Editing a nanobody against a Corynebacterium ImmA/IrrE family metallo-endopeptidase

Target sequence: MNLTHHDGGRKGYWHPASRTISTRRGLTIAEYKSTLTHEIAHAFHGDHYCHGHYKQRQERRADKWAANLLLSPRDVEEALIFNPYPAVAAYDLEVTQHLLETWLRTNHEKITTQPH

Starting nanobody: QVQLVESGGGSVQAGGSLRLSCAASGTGFSIFIAGWFRQAPGKEREGVAALNVNTGNTYYADSVKGRFTVSLDNAKNTVYLQMNSLKPEDTALYYCAALVSSSGSGSYRDWKPYWGQGTQVTVSA

Backbone model:
Amino acid sequence: MNLTHHDGGRKGYWHPASRTISTRRGLTIAEYKSTLTHEIAHAFHGDHYCHGHYKQRQERRADKWAANLLLSPRDVEEALIFNPYPAVAAYDLEVTQHLLETWLRTNHEKITTQPH
Amino acid sequence: QVQLVESGGGSVQAGGSLRLSCAASGTGFSIFIAGWFRQAPGKEREGVAALNVNTGNTYYADSVKGRFTVSLDNAKNTVYLQMNSLKPEDTALYYCAALVSSSGSGSYRDWKPYWGQGTQVTVSA
């Protein structure tokens, strides 16, 4: 697995043939951690090029994989107690809001604090 | 500079156990994510287990869930893979992998992948 960077385009790419991950330059810390881990999820699962609902399933699996690897119930609960708005909590957790919301959809019962 | 050295591979009968070790050596580094991949002859390399060092969260391939456990000894900078209830299908070259940042830089852009040379695991029927 090789790691490289690019300018413009999407935040990240997984290239199955070369087993290369590329992340866009200039990402925030939250964007970089979330994007890199998402692309690592593709490498971990050996995802190949596909389209339509097959691509959507790969992307959902990668999001859930990354969310569950980067976030824990303890850290999410503490962030939401400190600030219950997901955008602010995600910033404090150093992940994107999208990734935090992915975690919440599948792990809601593991915490008692509710987001606003 | 970081080096990863695997050990603990070998031959074992089906149903047996092995523990793989991956010692990370060097100075001025922090491991962010560590894991294990494997490659059987004629097959593509696949992920086996992953660990986030900061959170302690783990992830396992479906084929190994409940049988394999990944862990880290922070004092030794060593990642382990405990493999129980081994099957012939687990026969492969096992690679340790780590995503590492340099200490003191403060830049997450310094994250770099490192691989070990691999250790062979052979499970006979």

The site is largely helical. The binder's CDR3 lies against target L3, I29, Y32, K33 and L36, its CDR2 meets target F44, W65, N68, L69 and L71, and its framework reaches target M1, F44 and H48. Numbering is sequential along each chain, with no antibody scheme.

All structures and outcomes here are computed, and none is measured. Each design edits the parent sequence, the best so far, and is compared with it.

1. Problem: True or false: A50I/Y108W is predicted to weaken binding. Solution: False; predicted binding barely shifts, and the parent sequence stays. In CDR2, I50 keeps alanine's contacts with target F44 and W65 and adds L69. In CDR3, W108 keeps target I29 and adds Y32, but binder W111 loses its packing on Y32. The extra bulk may merely redistribute contact.

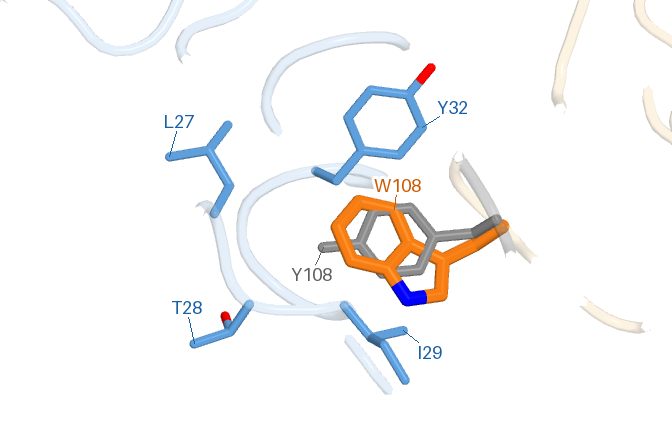
Y108W beside target L27, T28, I29 and Y32, with the old side chain gray, the new one orange and target residues blue. Only one of the repeated predictions is pictured each time, with dashes for its possible hydrogen bonds; the discussion ignores those that don't recur across predictions.

2. Problem: If F32L/T55R were the only difference from the parent sequence, would predicted binding remain the same? Solution: No, it would decrease, so the pair is dropped. In CDR1, F32 grazes target T37 and L70, whereas L32 holds no lasting contact. In CDR2, R55 trades a hydrogen bond to the target L69 backbone for a salt bridge with D75. Either loss could outweigh the new charge pair.

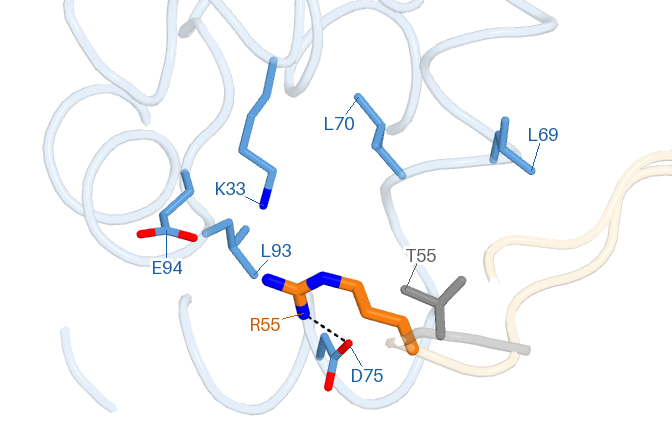
T55R with target K33, L69, L70, D75, L93 and E94.

3. Problem: How would A50R change the modelled interaction? Solution: It would weaken it greatly, and the edit is discarded. A50 rests on target F44 and W65. With arginine the binder docks differently: R50 pairs with target E77, lies against E78 and hydrogen-bonds to the backbone of R74, close to that residue's like charge. The original aromatic patch probably cannot accommodate a long, charged side chain here.

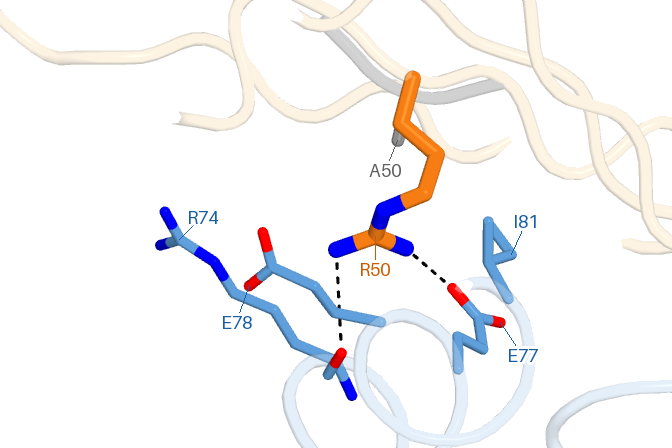
A50R near target R74, E77, E78 and I81, with the old binder laid onto the new pose.

4. Problem: True or false: Y108I lowers predicted affinity. Solution: False; it hardly moves, and the parent sequence stands. Tyrosine lies against target I29, while isoleucine also reaches Y32 and K33. Position 108 apparently needs no aromatic ring, and touching more residues need not improve a design.

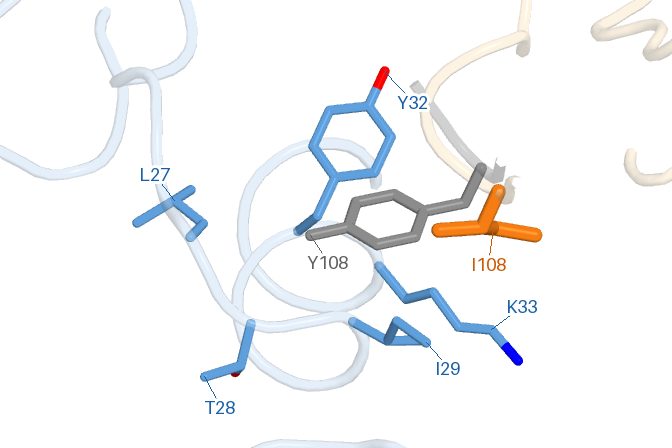
Y108I with target L27, T28, I29, Y32 and K33.

5. Problem: With Y108F/P113F, would predicted binding stay the same? Solution: No, it would increase, and this design becomes the parent sequence. F108 adds target Y32 to its contact with I29. Further along CDR3, proline touches only target L3, whereas F113 spans M1, L3 and I40, a nonpolar group suited to a large ring. Similar gains at 108 brought no benefit earlier, which hints at F113, but neither edit is tested alone.

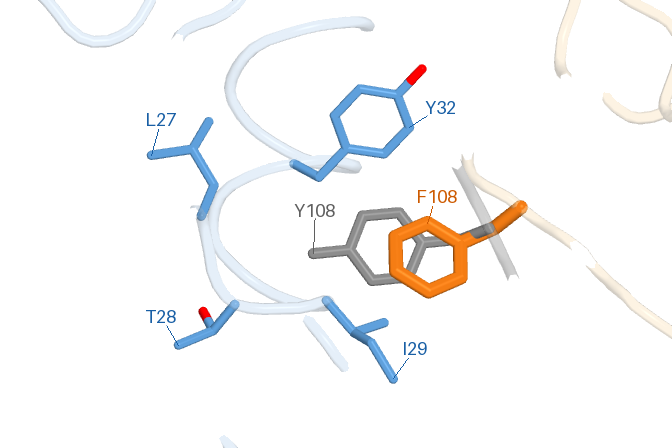
Y108F with target L27, T28, I29 and Y32.

6. Problem: How would W111Y change the modelled interaction? Solution: It would strengthen it, and the edit joins the parent sequence. In this CDR3 position, tryptophan rests on target Y32 and L36. Tyrosine keeps both, adds K33 and forms a hydrogen bond with Y32 involving backbone. Neighbouring binder D110 gains hydrogen bonds to target H5 and Y32. The smaller ring may let the loop settle more closely.

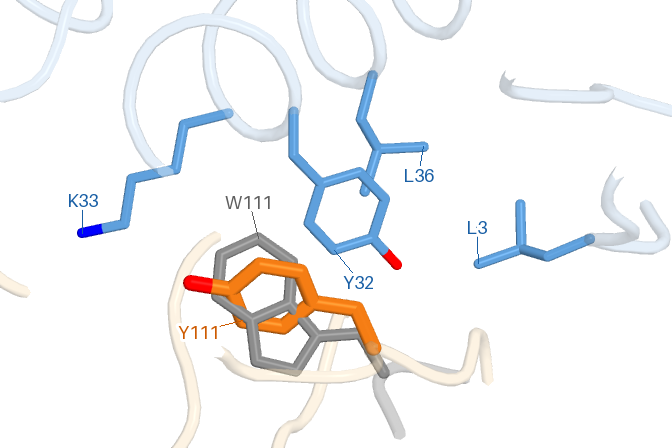
W111Y with target L3, Y32, K33 and L36.

7. Problem: True or false: I33G/Y59F makes the nanobody a weaker predicted binder. Solution: True, and it is set aside. In CDR1, glycine gives up isoleucine's packing on target L69, and binder F32 comes off target L70. Binder D110 loses its hydrogen bond to target Y32, while binder R109 gains one. In CDR2, F59 meets target F44 and W65 just as tyrosine does, so the lost CDR1 packing is the likelier cause.

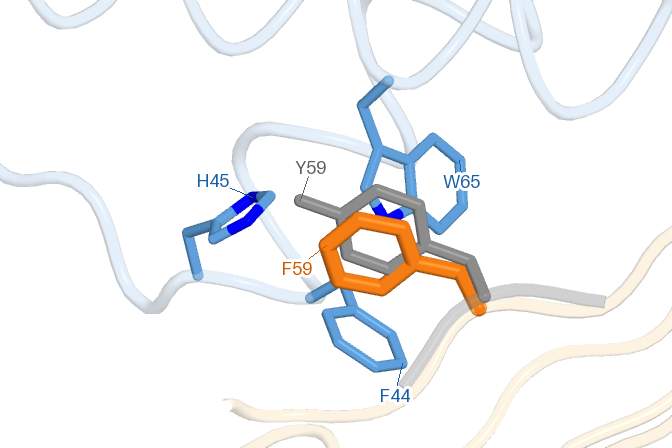
Y59F with target F44, H45 and W65.

8. Problem: If F108A/D110S were the only change, would predicted binding hold steady? Solution: Yes, roughly, and the parent sequence is retained. By now F108 has no persistent target contact, and alanine has none either. S110 only brushes target Y32, giving up aspartate's hydrogen bonds to H5 and Y32. Those bonds seem dispensable, so they may not be the source of the gain from W111Y.

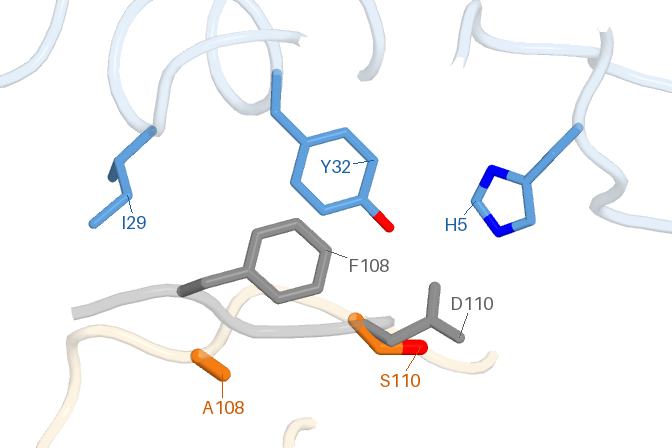
F108A/D110S with target H5, I29 and Y32.

9. Problem: How would N52R/N57D change the modelled interaction? Solution: It would weaken it sharply, and the pair is rejected. Both CDR2 asparagines lie against target L69 and hydrogen-bond to its backbone, and N57 also bonds to the backbone of N68 and L71. The edited binder has no reliable placement, so its contacts cannot be read. Plausibly, arginine is too long and aspartate, lacking a side-chain donor, cannot satisfy backbone carbonyls.

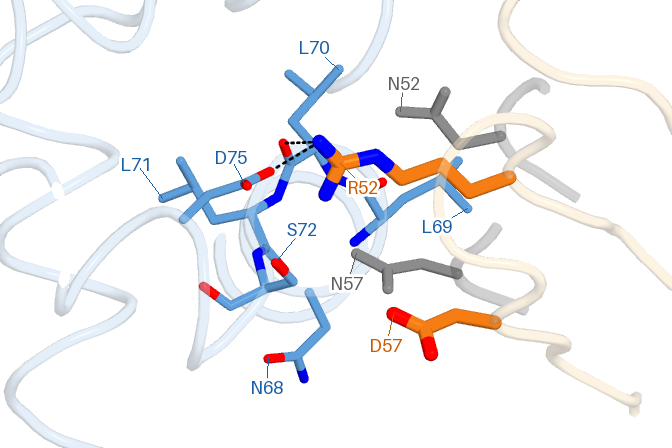
N52R/N57D with target N68, L69, L70, L71, S72 and D75.

10. Problem: True or false: I33Q/Y111R is expected to weaken binding. Solution: True, by a wide margin, so the parent sequence stays. Q33 only skims target T37, I40, L69 and L70, where isoleucine sits firmly on L69. R111 loses tyrosine's hold on target Y32, K33 and L36. Binder F32, N52 and D110 also lose contacts, with target L70, L69 and H5 respectively. Polar replacements probably loosen both patches, though their shares cannot be separated.

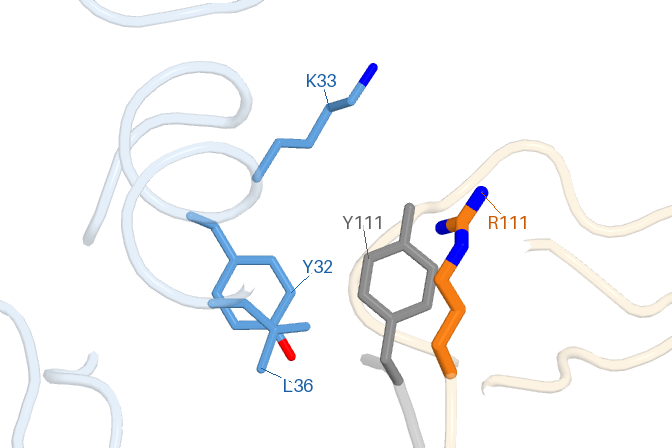
Y111R with target Y32, K33 and L36.

11. Problem: With T55L alone, would predicted binding remain the same? Solution: Yes, about the same, and the edit is not kept. In the parent sequence, T55 now only grazes target L69, L70 and D75. Leucine settles against L70 and L71, and a hydrogen bond to target Y32 passes from binder D110 to R109. The added nonpolar contact brings no clear gain, perhaps because it lies at the interface's edge.

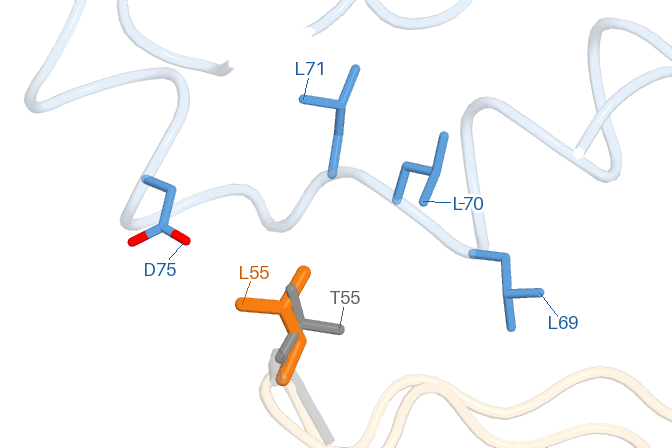
T55L with target L69, L70, L71 and D75.

12. Problem: How would S107K change the modelled interaction? Solution: It likely wouldn't change it, and the parent sequence stands. This CDR3 serine brushes target I29, and lysine makes no lasting contact. The new charge presumably sits in solvent, where it matters little.

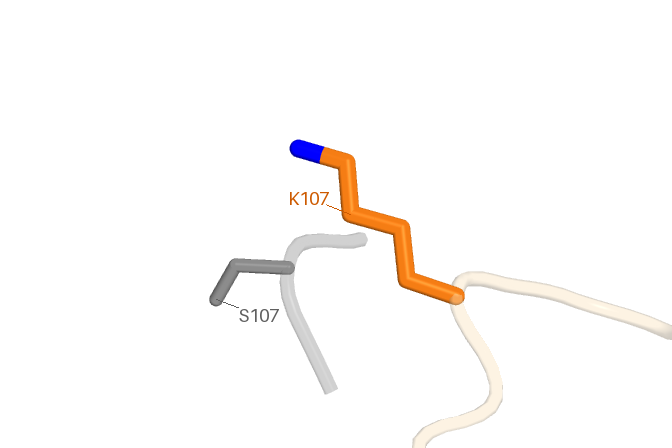
S107K, with the old binder laid onto the new pose and no target residue close enough to draw.

13. Problem: True or false: N52E/N57A lowers predicted affinity. Solution: True, severely, and the pair is dropped. E52 and A57 still lie against target L69, but the asparagines' hydrogen bonds to the backbone of N68, L69 and L71 vanish. Binder Y111 also slips off target K33. Neither new side chain can donate a hydrogen bond, which suggests that packing alone cannot anchor this part of CDR2.

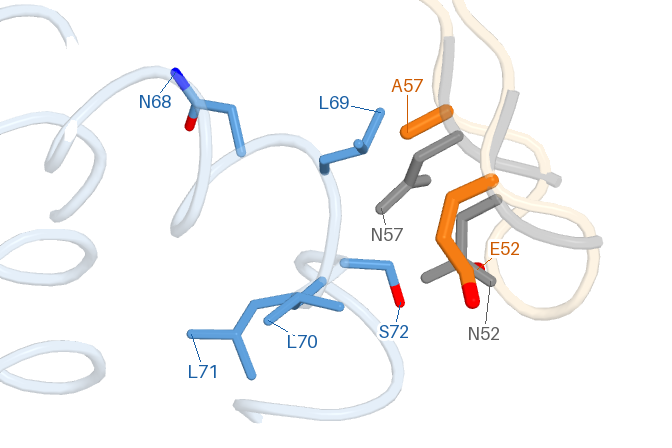
N52E/N57A with target N68, L69, L70, L71 and S72.

14. Problem: If T55V/Y59R were the only difference, would predicted binding remain the same? Solution: No, it would increase, and this design becomes the parent sequence. V55, like threonine, makes only glancing contacts, here with target L70, S72 and D75. R59 leaves target F44, keeps W65 and adds N68 and L69; arginine's long, flat-tipped side chain can lie well along a tryptophan. The gain comes although binder R45 nears the like-charged target R19 and binder D110 loses its bond to target Y32. R59 is the likelier contributor, but it is not isolated.

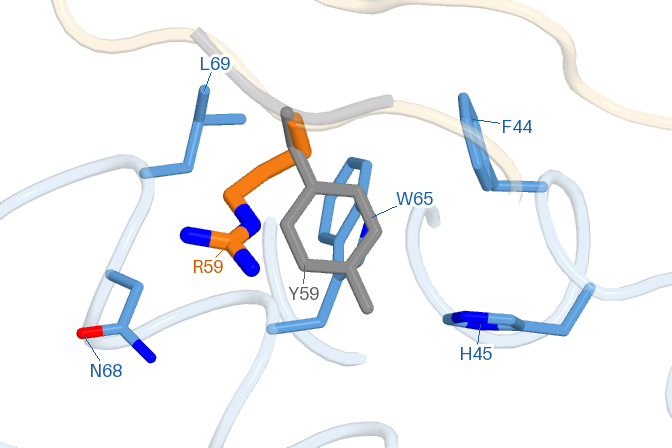
Y59R with target F44, H45, W65, N68 and L69.

15. Problem: How would I33N/A50Y change the modelled interaction? Solution: It would weaken it, so the parent sequence is kept. Y50 adds target I40 and L69 to alanine's F44 and W65, but N33 only skims I40 and L69 in place of isoleucine's packing on L69. Binder F32 leaves target L70, and binder N52 and Y111 lose their hydrogen bonds to target L69 and Y32. Either the loss of isoleucine or crowding by tyrosine could unseat the loops.

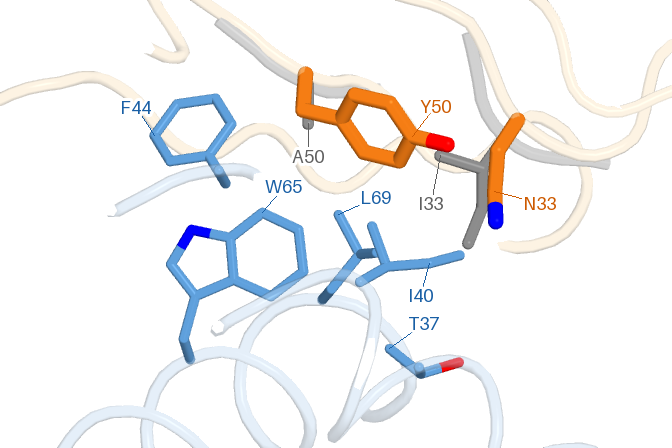
I33N/A50Y with target T37, I40, F44, W65 and L69.

The best overall is design 14, which carries T55V/Y59R/Y108F/W111Y/P113F. Its modelled interface is confident, and it is predicted to bind far better than the starting nanobody.

Final sequence: QVQLVESGGGSVQAGGSLRLSCAASGTGFSIFIAGWFRQAPGKEREGVAALNVNVGNTRYADSVKGRFTVSLDNAKNTVYLQMNSLKPEDTALYYCAALVSSSGSGSFRDYKFYWGQGTQVTVSA

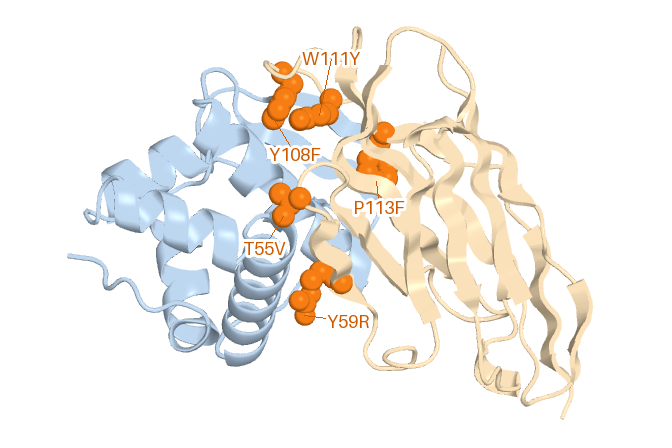
The whole final complex, with the target pale blue, the binder pale orange and side chains that differ from the start as orange spheres.

The predictions favor a binder that grips the target around L69 with both hydrogen bonds and nonpolar packing. That means asparagines at binder 52 and 57 for the backbone, and isoleucine at 33 with F32 beside it. Every design replacing these fares worse, though always with paired edits. In CDR3, they favor tyrosine at 111 against target Y32 and L36 and, less certainly, phenylalanine at 113 across target M1, L3 and I40. Over target W65, they favor a modest nonpolar residue at binder 50 and arginine at 59, the latter tested only with V55. The unedited framework supplies contacts with target M1, F44 and H48.

Binder 107, 108 and 110 appear tolerant, and leucine at 55 adds little. The predictions argue against arginine at binder 50 and, from paired edits, against arginine at 111, glycine or polar residues at 33, and giving up the asparagines' hydrogen bonds at 52 and 57.